# Substitutions in a minibinder against a Striga pectinesterase inhibitor domain protein

The starting design was a 64-residue minibinder modelled against a pectinesterase inhibitor domain-containing protein from Striga. All structures and binding outcomes here were computed by a predictive model, and none was measured.

Target sequence: MKGTTTLLILATFSHLSLVSYSREGDLITSICSEGPPLNKTSCECTISLANCGNHNDTSKAAFTCMGRFANKAAINATTHLWVVAKNLTNAKLAKFCVGHVNDAIDQLKGCAKLWKTNKSSDIDIINSKGSTAETYIDNCIDDYSDLGQSIPEVLQNSTGKAKDLINIMLAITNKI

Starting design: MNDFLDMDDFEDIVRNLVEEFKEGQLGPMSPEDFIDAVREMLEENGGLSDEEIDELIEMAKELI

In silico complex, binder last:
């Protein structure tokens, strides 16, 4: 069947051209196969946007490029979370969450400085700061649960997006 | 002191925020309240001059 075969080949080719036709694709698969909390497909799609493989001579340089990209993406998503937190209808919980998110952004900004200096001794520090940022983001959700309040869907979605990107950055630090 | 995020990074952040606002992803919010929140975020987290913040805010207003 020509139409069915053509669609399967095109779908397979599109997937292969994103993942299997570059050294970047092999490195991305390596990162994104770490397992939970990572979603493999979402992780691969995210890191593919970095376009790191064509400009880097070594796996370490490519992972550093990917790590900086994931860090910037995490800051972007955590900034989205900041605006969501500011707009929460429970004023007390909004104030607490904004404070937590400020602390998370500070940690991620610290990661960005360390990625820029590109010192191997800093990778464990980047990992620690990213984990700490995740804990601060979780505090927004925990504050709602601790007060028996329903967690707004926008908060649950925005915290989830930020944590997903931090977890990608952490997975990259595990490969260096 | 070198910035680890530059104006291009903040332009991307603000463009993404405007898109999320227009798609309703930030919860219910007036355009005026959105602009106020973006300005406050930039003041708290940007390390930017007042002139840089004003430039980003004017961009956000044009994109809305």
């Amino acid at each position: 069947m020509k139409g069915t075969t053509t669609l399967l080949i095109l779908a397979t080719f599109s997937h292969l051209s994103l993942v299997s036709y570059s050294r970047e694709g092999d490195l991305i698969t390596s990162i994104c196969s770490e397992g939970p909390p990572l979603n493999k497909t979402s992780c691969e799609c995210t890191i593919s946007l970095a376009n790191c493989g064509n400009h880097n001579d070594t796996s370490k340089a490519a992972f550093t490029c990917m790590g900086r990209f994931a860090n910037k993406a995490a800051i972007n998503a955590t900034t989205h979370l900041w605006v969501v937190a500011k707009n929460l209808t429970n004023a007390k919980l909004a104030k607490f969450c904004v404070g937590h998110v400020n602390d998370a952004i500070d940690q991620l900004k610290g990661c960005a400085k360390l990625w820029k200096t590109n010192k191997s001794s800093d990778i464990d520090i980047i990992n620690s700061k990213g984990s700490t940022a995740e804990t601060y983001i979780d505090n927004c959700i925990d504050d709602y649960s601790d007060l028996g309040q329903s967690i707004p869907e926008v908060l649950q979605n925005s915290t989830g997006k930020a944590k997903d990107l931090i977890n990608i950055m952490l997975a990259i630090t595990n490969k260096i | 002191m070198n910035d680890f995020l530059d104006m291009d990074d903040f332009e991307d952040i603000v463009r993404n925020l405007v898109e999320e606002f227009k798609e309703g992803q930030l919860g219910p919010m007036s355009p005026e309240d959105f602009i106020d929140a973006v300005r406050e975020m930039l003041e708290e987290n940007g390390g930017l001059s007042d002139e840089e913040i004003d430039e980003l805010i004017e961009m956000a207003k044009e994109l809305i």

The binder lay across a helical face of the target. Its N-terminal loop set Phe4 against the target's Lys109, Ala112 and Lys113, and Leu5 against Lys72 and Ile75. Helix 1 ran from the target's Lys72 to Val83, and the connecting loop reached His80, Val84 and Asn87. Helix 2 met Thr79, Trp82 and Lys86, with the binder's Asn45 extending to Asn102, Ile105 and Lys109. Throughout, residues numbered above 64 belong to the target and the rest to the binder.

## Trial 1: M41H and N45S

Relative to the starting design, M41H and N45S sharply lowered predicted affinity. In helix 2, Met41 had rested on the target's Thr79 and Trp82, while Asn45 had hydrogen-bonded to Asn102. The variant could not be placed reliably. Either a polar ring at 41 or a shorter side chain at 45 could have been responsible.

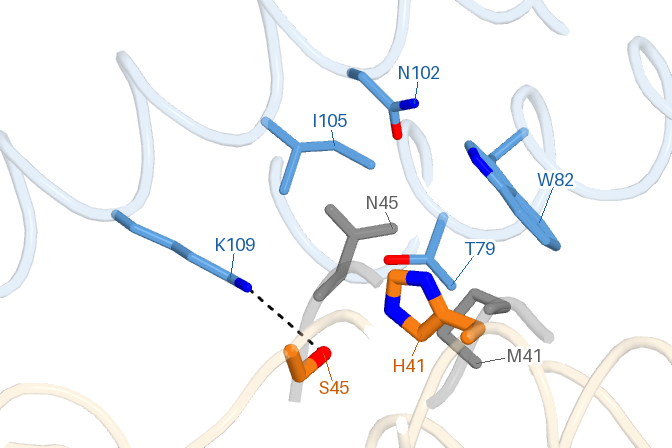
M41H and N45S near Thr79, Trp82 and Asn102, with old side chains in gray, new ones in orange and target residues in blue. In every panel, a dashed line is a polar contact in that particular model; a bond that most other predictions lack is treated as absent in the text.

## Trial 2: E20R and E40L

Grafting E20R and E40L onto the running best greatly loosened its modelled grip. Glu20 in helix 1 had touched the target's His80, and Glu40 in helix 2 had formed a salt bridge with Lys86. Both negative charges disappeared together, and with no dependable pose their effects could not be separated.

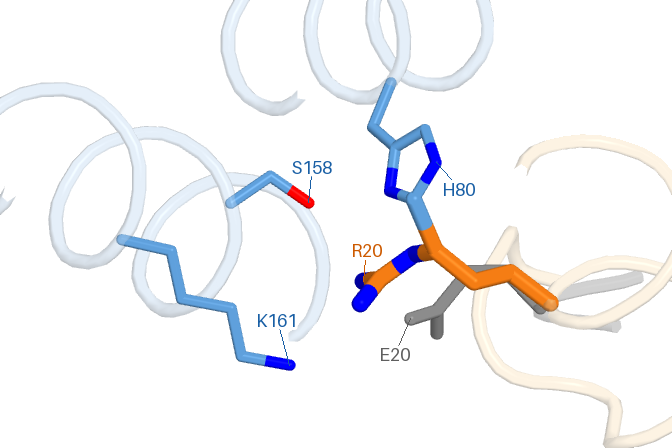
E20R beside the target's His80, Ser158 and Lys161.

## Trial 3: E44F

Once E44F was in the sequence, expected affinity was much lower. Glu44 in helix 2 had only grazed the target's Asn102. Phenylalanine pressed against it, but Asn45 lost Ile105 and Phe4 lost Lys109, although Asn45 gained a hydrogen bond to that lysine. A rigid, nonpolar ring probably suited this polar spot poorly.

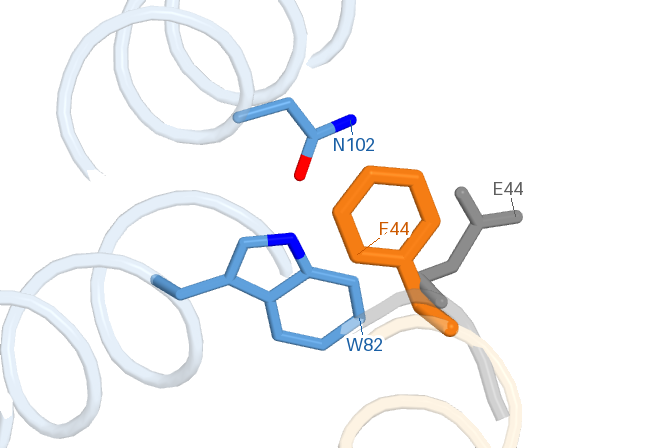
E44F with the target's Trp82 and Asn102.

## Trial 4: F10V and L26F

With F10V and L26F in place, predicted binding rose. Position 10 in helix 1 had no lasting target contact in either form. In the connecting loop, Phe26 kept leucine's contacts with the target's His80 and Val84 and added Val83. Broader coverage of this hydrophobic patch was a plausible cause, though neither substitution was tested alone. Both were carried forward.

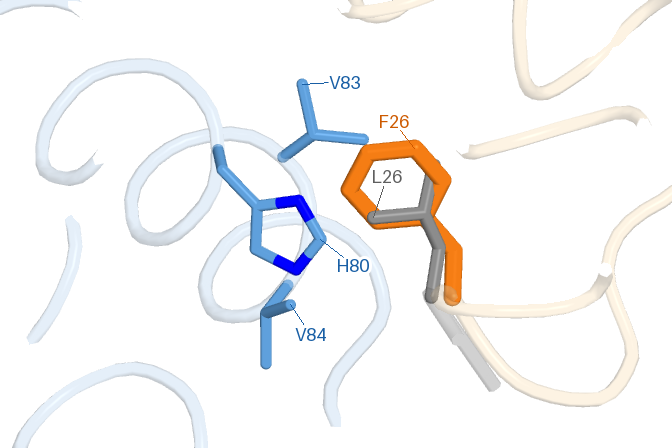
L26F with the target's His80, Val83 and Val84.

## Trial 5: E20L and M29H

Against the new running best, E20L and M29H lowered computed affinity steeply, leaving no trustworthy pose. Glu20 had by now been hydrogen-bonding to the target's His80, which a leucine side chain cannot do. Met29, in the connecting loop, had lain against Val83 and Asn87, where histidine offered a less hydrophobic surface. Either change may have mattered.

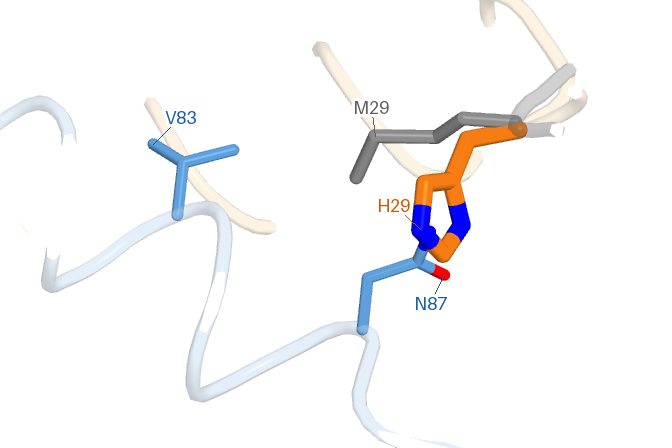
M29H near the target's Val83 and Asn87, with the variant laid onto the earlier pose.

## Trial 6: N45Y

Adding N45Y to the running best improved its predicted grip. The position gave up the target's Asn102 and Ile105, kept its backbone hydrogen bond to Lys109, and reached Thr79 with a new hydrogen bond. Elsewhere, Phe26 gained a backbone bond to Asn87 and Glu44 settled against Asn102, while Leu17 left His80. A larger, more hydrophobic residue may have seated helix 2 better. Tyr45 was retained.

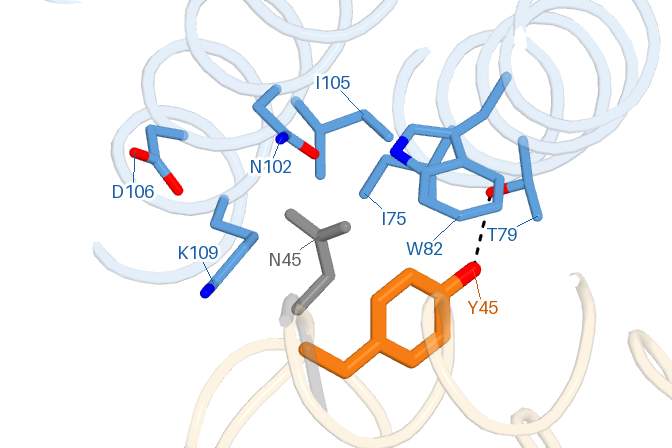
N45Y among target residues including Thr79, Asn102, Ile105 and Lys109.

## Trial 7: P28R and A37G

Once P28R and A37G were introduced, modelled affinity was lower. Pro28 in the connecting loop had made a backbone hydrogen bond to the target's Asn87. Arg28 made no stable contact, and Phe26 also lost its bond there. In helix 2, Gly37 gave up alanine's contact with Lys86. Both substitutions add backbone flexibility, which may have unsettled this region.

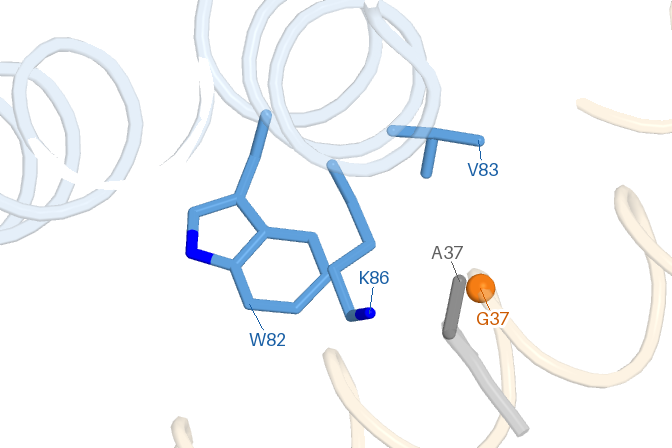
A37G near the target's Trp82, Val83 and Lys86.

## Trial 8: A37F and E44Q

With A37F and E44Q in place, predicted binding stayed about level. Phe37 kept the target's Lys86 and added Asn87, while Gln44 touched Asn102 as glutamate had. These helix 2 positions apparently accommodated a ring and a neutral amide without net benefit, and neither was kept.

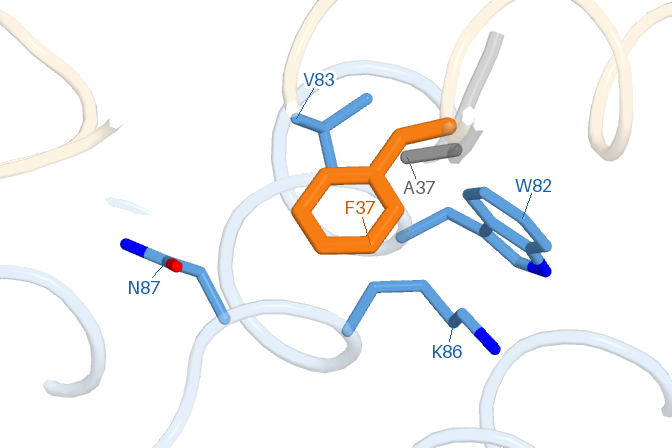
A37F with the target's Trp82, Val83, Lys86 and Asn87.

## Trial 9: F34E

Relative to the running best, F34E drastically lowered expected affinity. Phe34 in helix 2 had only brushed the target's Val83, and glutamate held no contact. The binder shifted, gaining salt bridges to Lys116 and Lys72, but Leu17 lost Thr79 and Val83, and Phe26 lost Asn87. Phe34 probably supported the binder's own hydrophobic core, where a charge would be costly.

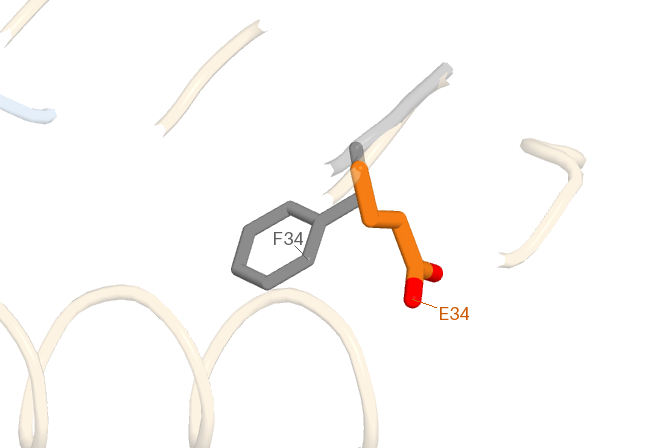
F34E, with the old binder laid onto the new pose and no target residue close enough to draw.

## Trial 10: E40Q

Grafting on E40Q left the computed grip essentially unchanged. Gln40 stayed against the target's Trp82 and replaced the salt bridge to Lys86 with a hydrogen bond. A polar group of the same reach seemed sufficient, even without charge. The running best kept Glu40.

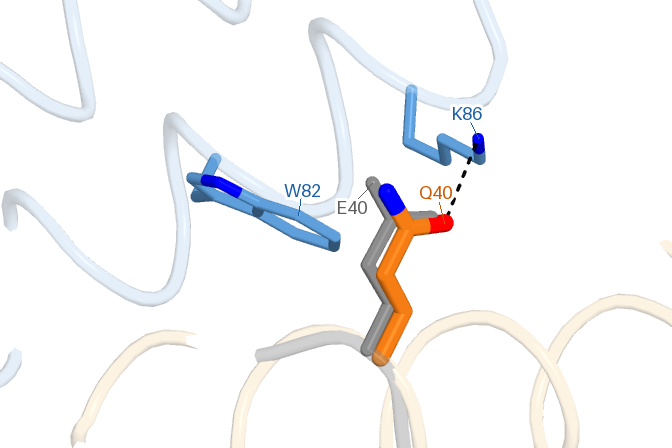
E40Q with the target's Trp82 and Lys86.

## Trial 11: L17Y and P28H

Once L17Y and P28H were in the sequence, predicted affinity was far lower and the pose became uncertain. Leu17 in helix 1 had fitted against the target's Thr79 and Val83, and Pro28 had bonded to Asn87. Tyrosine may have crowded the interface, or the loop may have needed proline's rigidity.

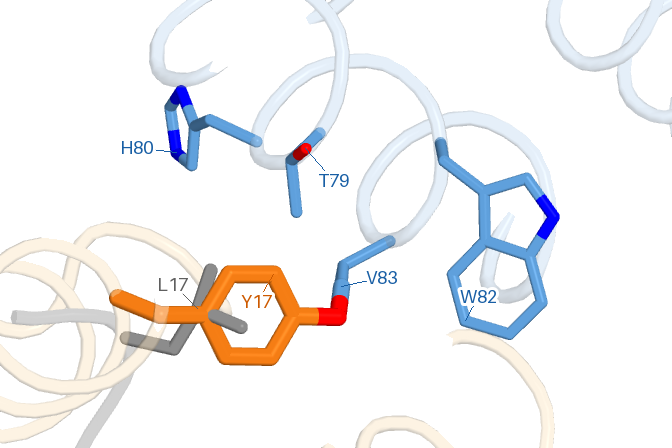
L17Y with the target's Thr79, His80, Trp82 and Val83.

## Trial 12: F4M and E40T

With F4M and E40T in place, modelled binding fell. Phe4 in the N-terminal loop had covered the target's Ile75 and Lys109, whereas methionine scarcely reached Lys109. Thr40 kept Trp82 but lost Lys86, presumably because it was too short. Each position lost contact, so neither could be singled out.

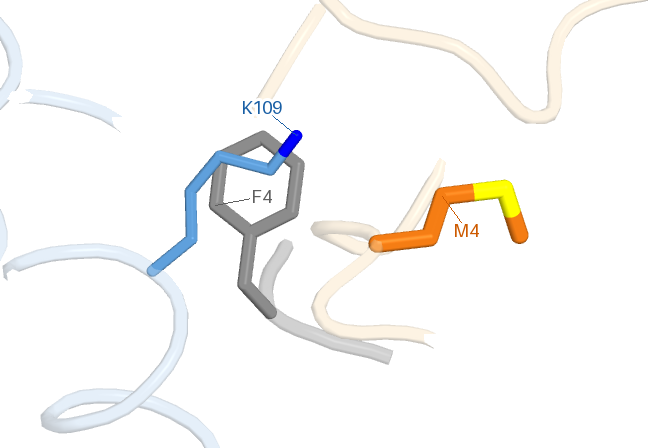
F4M near the target's Lys109, with the old binder laid onto the new pose.

## Trial 13: F4I and Q25L

Compared with the running best, F4I and Q25L greatly lowered predicted affinity. Ile4 retained the target's Lys109 but lost Ile75, which Leu5 picked up. In the connecting loop, Leu25 only skimmed His80, where glutamine had rested, and neighboring Phe26 lost its bond to Asn87. These modest changes did not fully explain so large a drop.

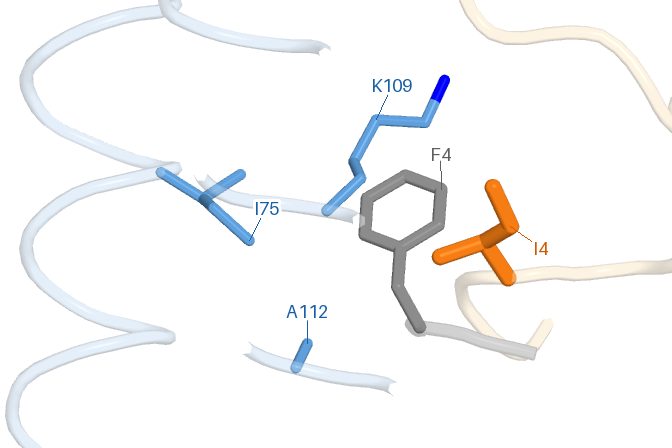
F4I with the target's Ile75, Lys109 and Ala112.

## Trial 14: D12E and Y45L

Grafting D12E and Y45L onto the running best tightened its predicted grip. Glu12 in helix 1 just reached the target's Asn76, where aspartate had held no contact. Leu45 dropped the hydrogen bond to Thr79 but kept the backbone bond to Lys109, so tyrosine's hydroxyl appeared dispensable. Leu5 gained Ile75, Asp9 gained Lys72, and Asn16 hydrogen-bonded to Asn76, while Leu17 lost Thr79 and Ala37 lost Lys86. The pair may have improved the seating of helix 1, and both were carried forward.

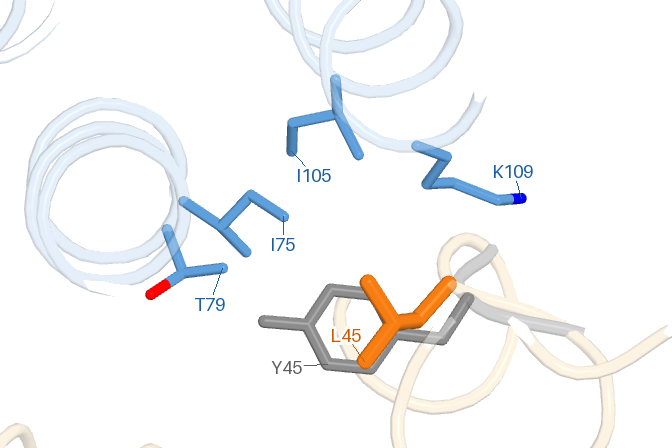
Y45L with the target's Ile75, Thr79, Ile105 and Lys109.

## Trial 15: L17N and Q25W

Once L17N and Q25W were added, expected affinity was lower. Asn17 kept the target's His80 and hydrogen-bonded to Thr79, but gave up Val83. Trp25 left His80 and only grazed Val154. The hydrogen bonds from Asn16 to Asn76 and Glu20 to His80 also vanished. The new polar bond apparently could not offset these losses.

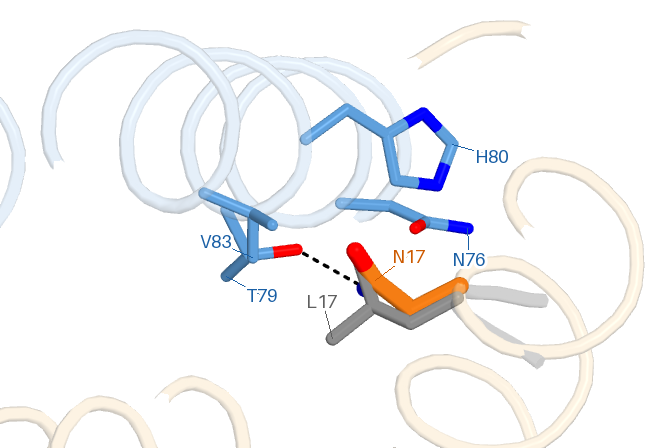
L17N with the target's Asn76, Thr79, His80 and Val83.

## Trial 16: L5S and Q25I

With L5S and Q25I in place, computed binding fell sharply. Ile25 still touched the target's His80, but Ser5 lost leucine's contact with Ile75. Removing that hydrophobic contact from the N-terminal loop was the visible difference, though a contribution from Ile25 could not be excluded.

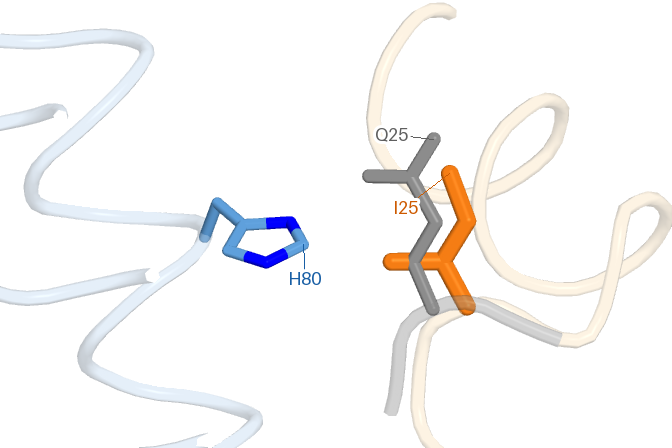
Q25I beside the target's His80.

## Trial 17: Q25E and P28L

Relative to the running best, Q25E and P28L lowered predicted affinity. Glu25 stayed on the target's His80, and Leu28 preserved the backbone hydrogen bond to Asn87. The contacts offered no explanation, although losing proline may have made the loop more flexible.

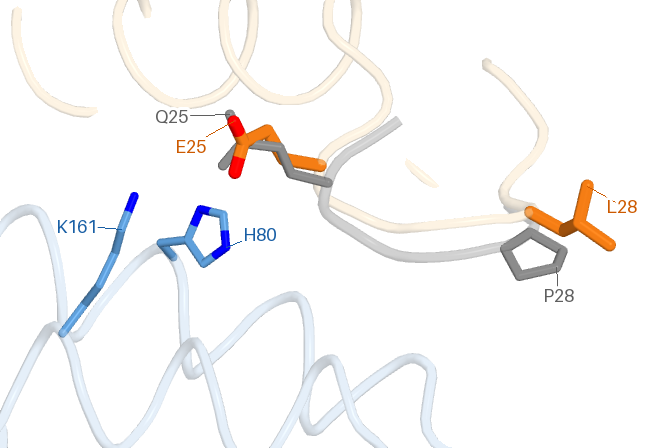
Q25E and P28L, with the target's His80 and Lys161.

## Trial 18: L17F and E20R

Grafting on L17F and E20R severely loosened the modelled grip, and no reliable pose emerged. Leu17 had sat against the target's His80 and Val83, with Glu20 hydrogen-bonded to His80. Added bulk, reversed charge or both could have disrupted this stretch of helix 1.

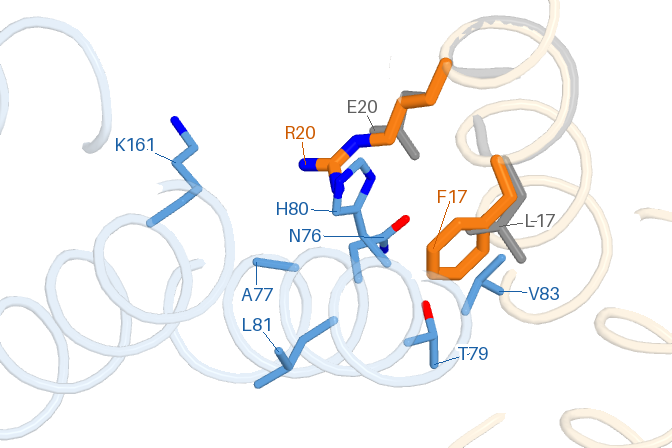
L17F and E20R near the target's Thr79, His80, Val83 and Lys161, with the variant laid onto the earlier pose.

## Trial 19: E44R

Once E44R was in the sequence, predicted affinity was about the same. Arg44 kept contact with the target's Asn102, added a hydrogen bond to it and formed a salt bridge with Asp106. It also approached the positively charged Lys109, which may have cancelled those gains. Glu44 stayed.

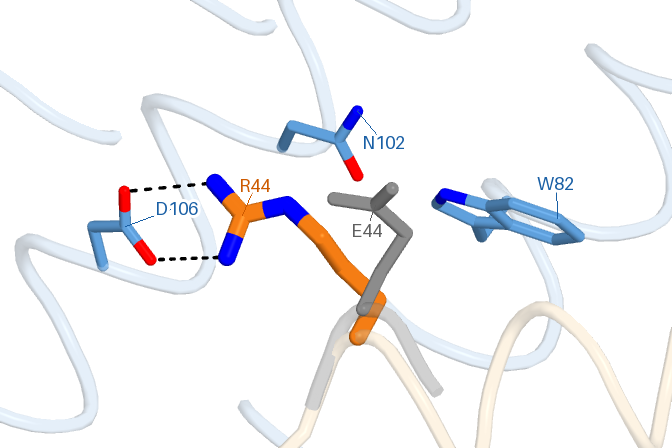
E44R with the target's Trp82, Asn102 and Asp106.

## The final design

The best design overall came from trial 14 and differed from the start by F10V, D12E, L26F and N45L. It had a confidently modelled interface and was predicted to bind far better than the starting design.

Final sequence: MNDFLDMDDVEEIVRNLVEEFKEGQFGPMSPEDFIDAVREMLEELGGLSDEEIDELIEMAKELI

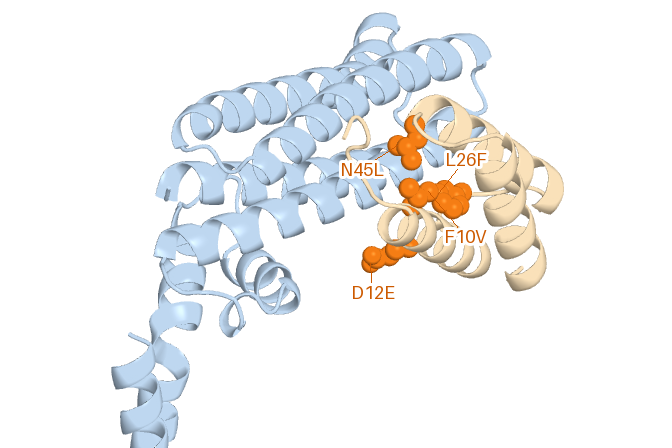
The final complex, with the target in pale blue, the binder in pale orange and side chains that differ from the start as orange spheres.

## What this target wants from a binder

The predictions favored hydrophobic coverage of the target's helix from Ile75 to Val84. The binder supplied it with Leu5 on Ile75, Ile13 and Met41 at Thr79, Met41 also on Trp82, and Leu17, Phe26, Met29 and Phe34 around Val83. Phe4 extended the interface to Lys109, Ala112 and Lys113. At 45, a largely nonpolar side chain was favored, with the backbone bonding to Lys109.

Polar contacts bordered this surface: Asp9 with Lys72, Asn16 with Asn76, Glu20 and Gln25 with His80, and the backbone of Phe26 and Pro28 with Asn87. Position 40 accepted glutamate or glutamine reaching Lys86, and position 44 accepted long polar side chains of either charge.

The clearest things to avoid were glutamate at 34 and phenylalanine at 44. Every variant replacing Phe4, Leu5, Leu17, Glu20, Gln25, Pro28, Met29 or Met41 was also predicted to bind worse. Those substitutions always came in pairs, so the predictions favored keeping these residues without showing that each was essential.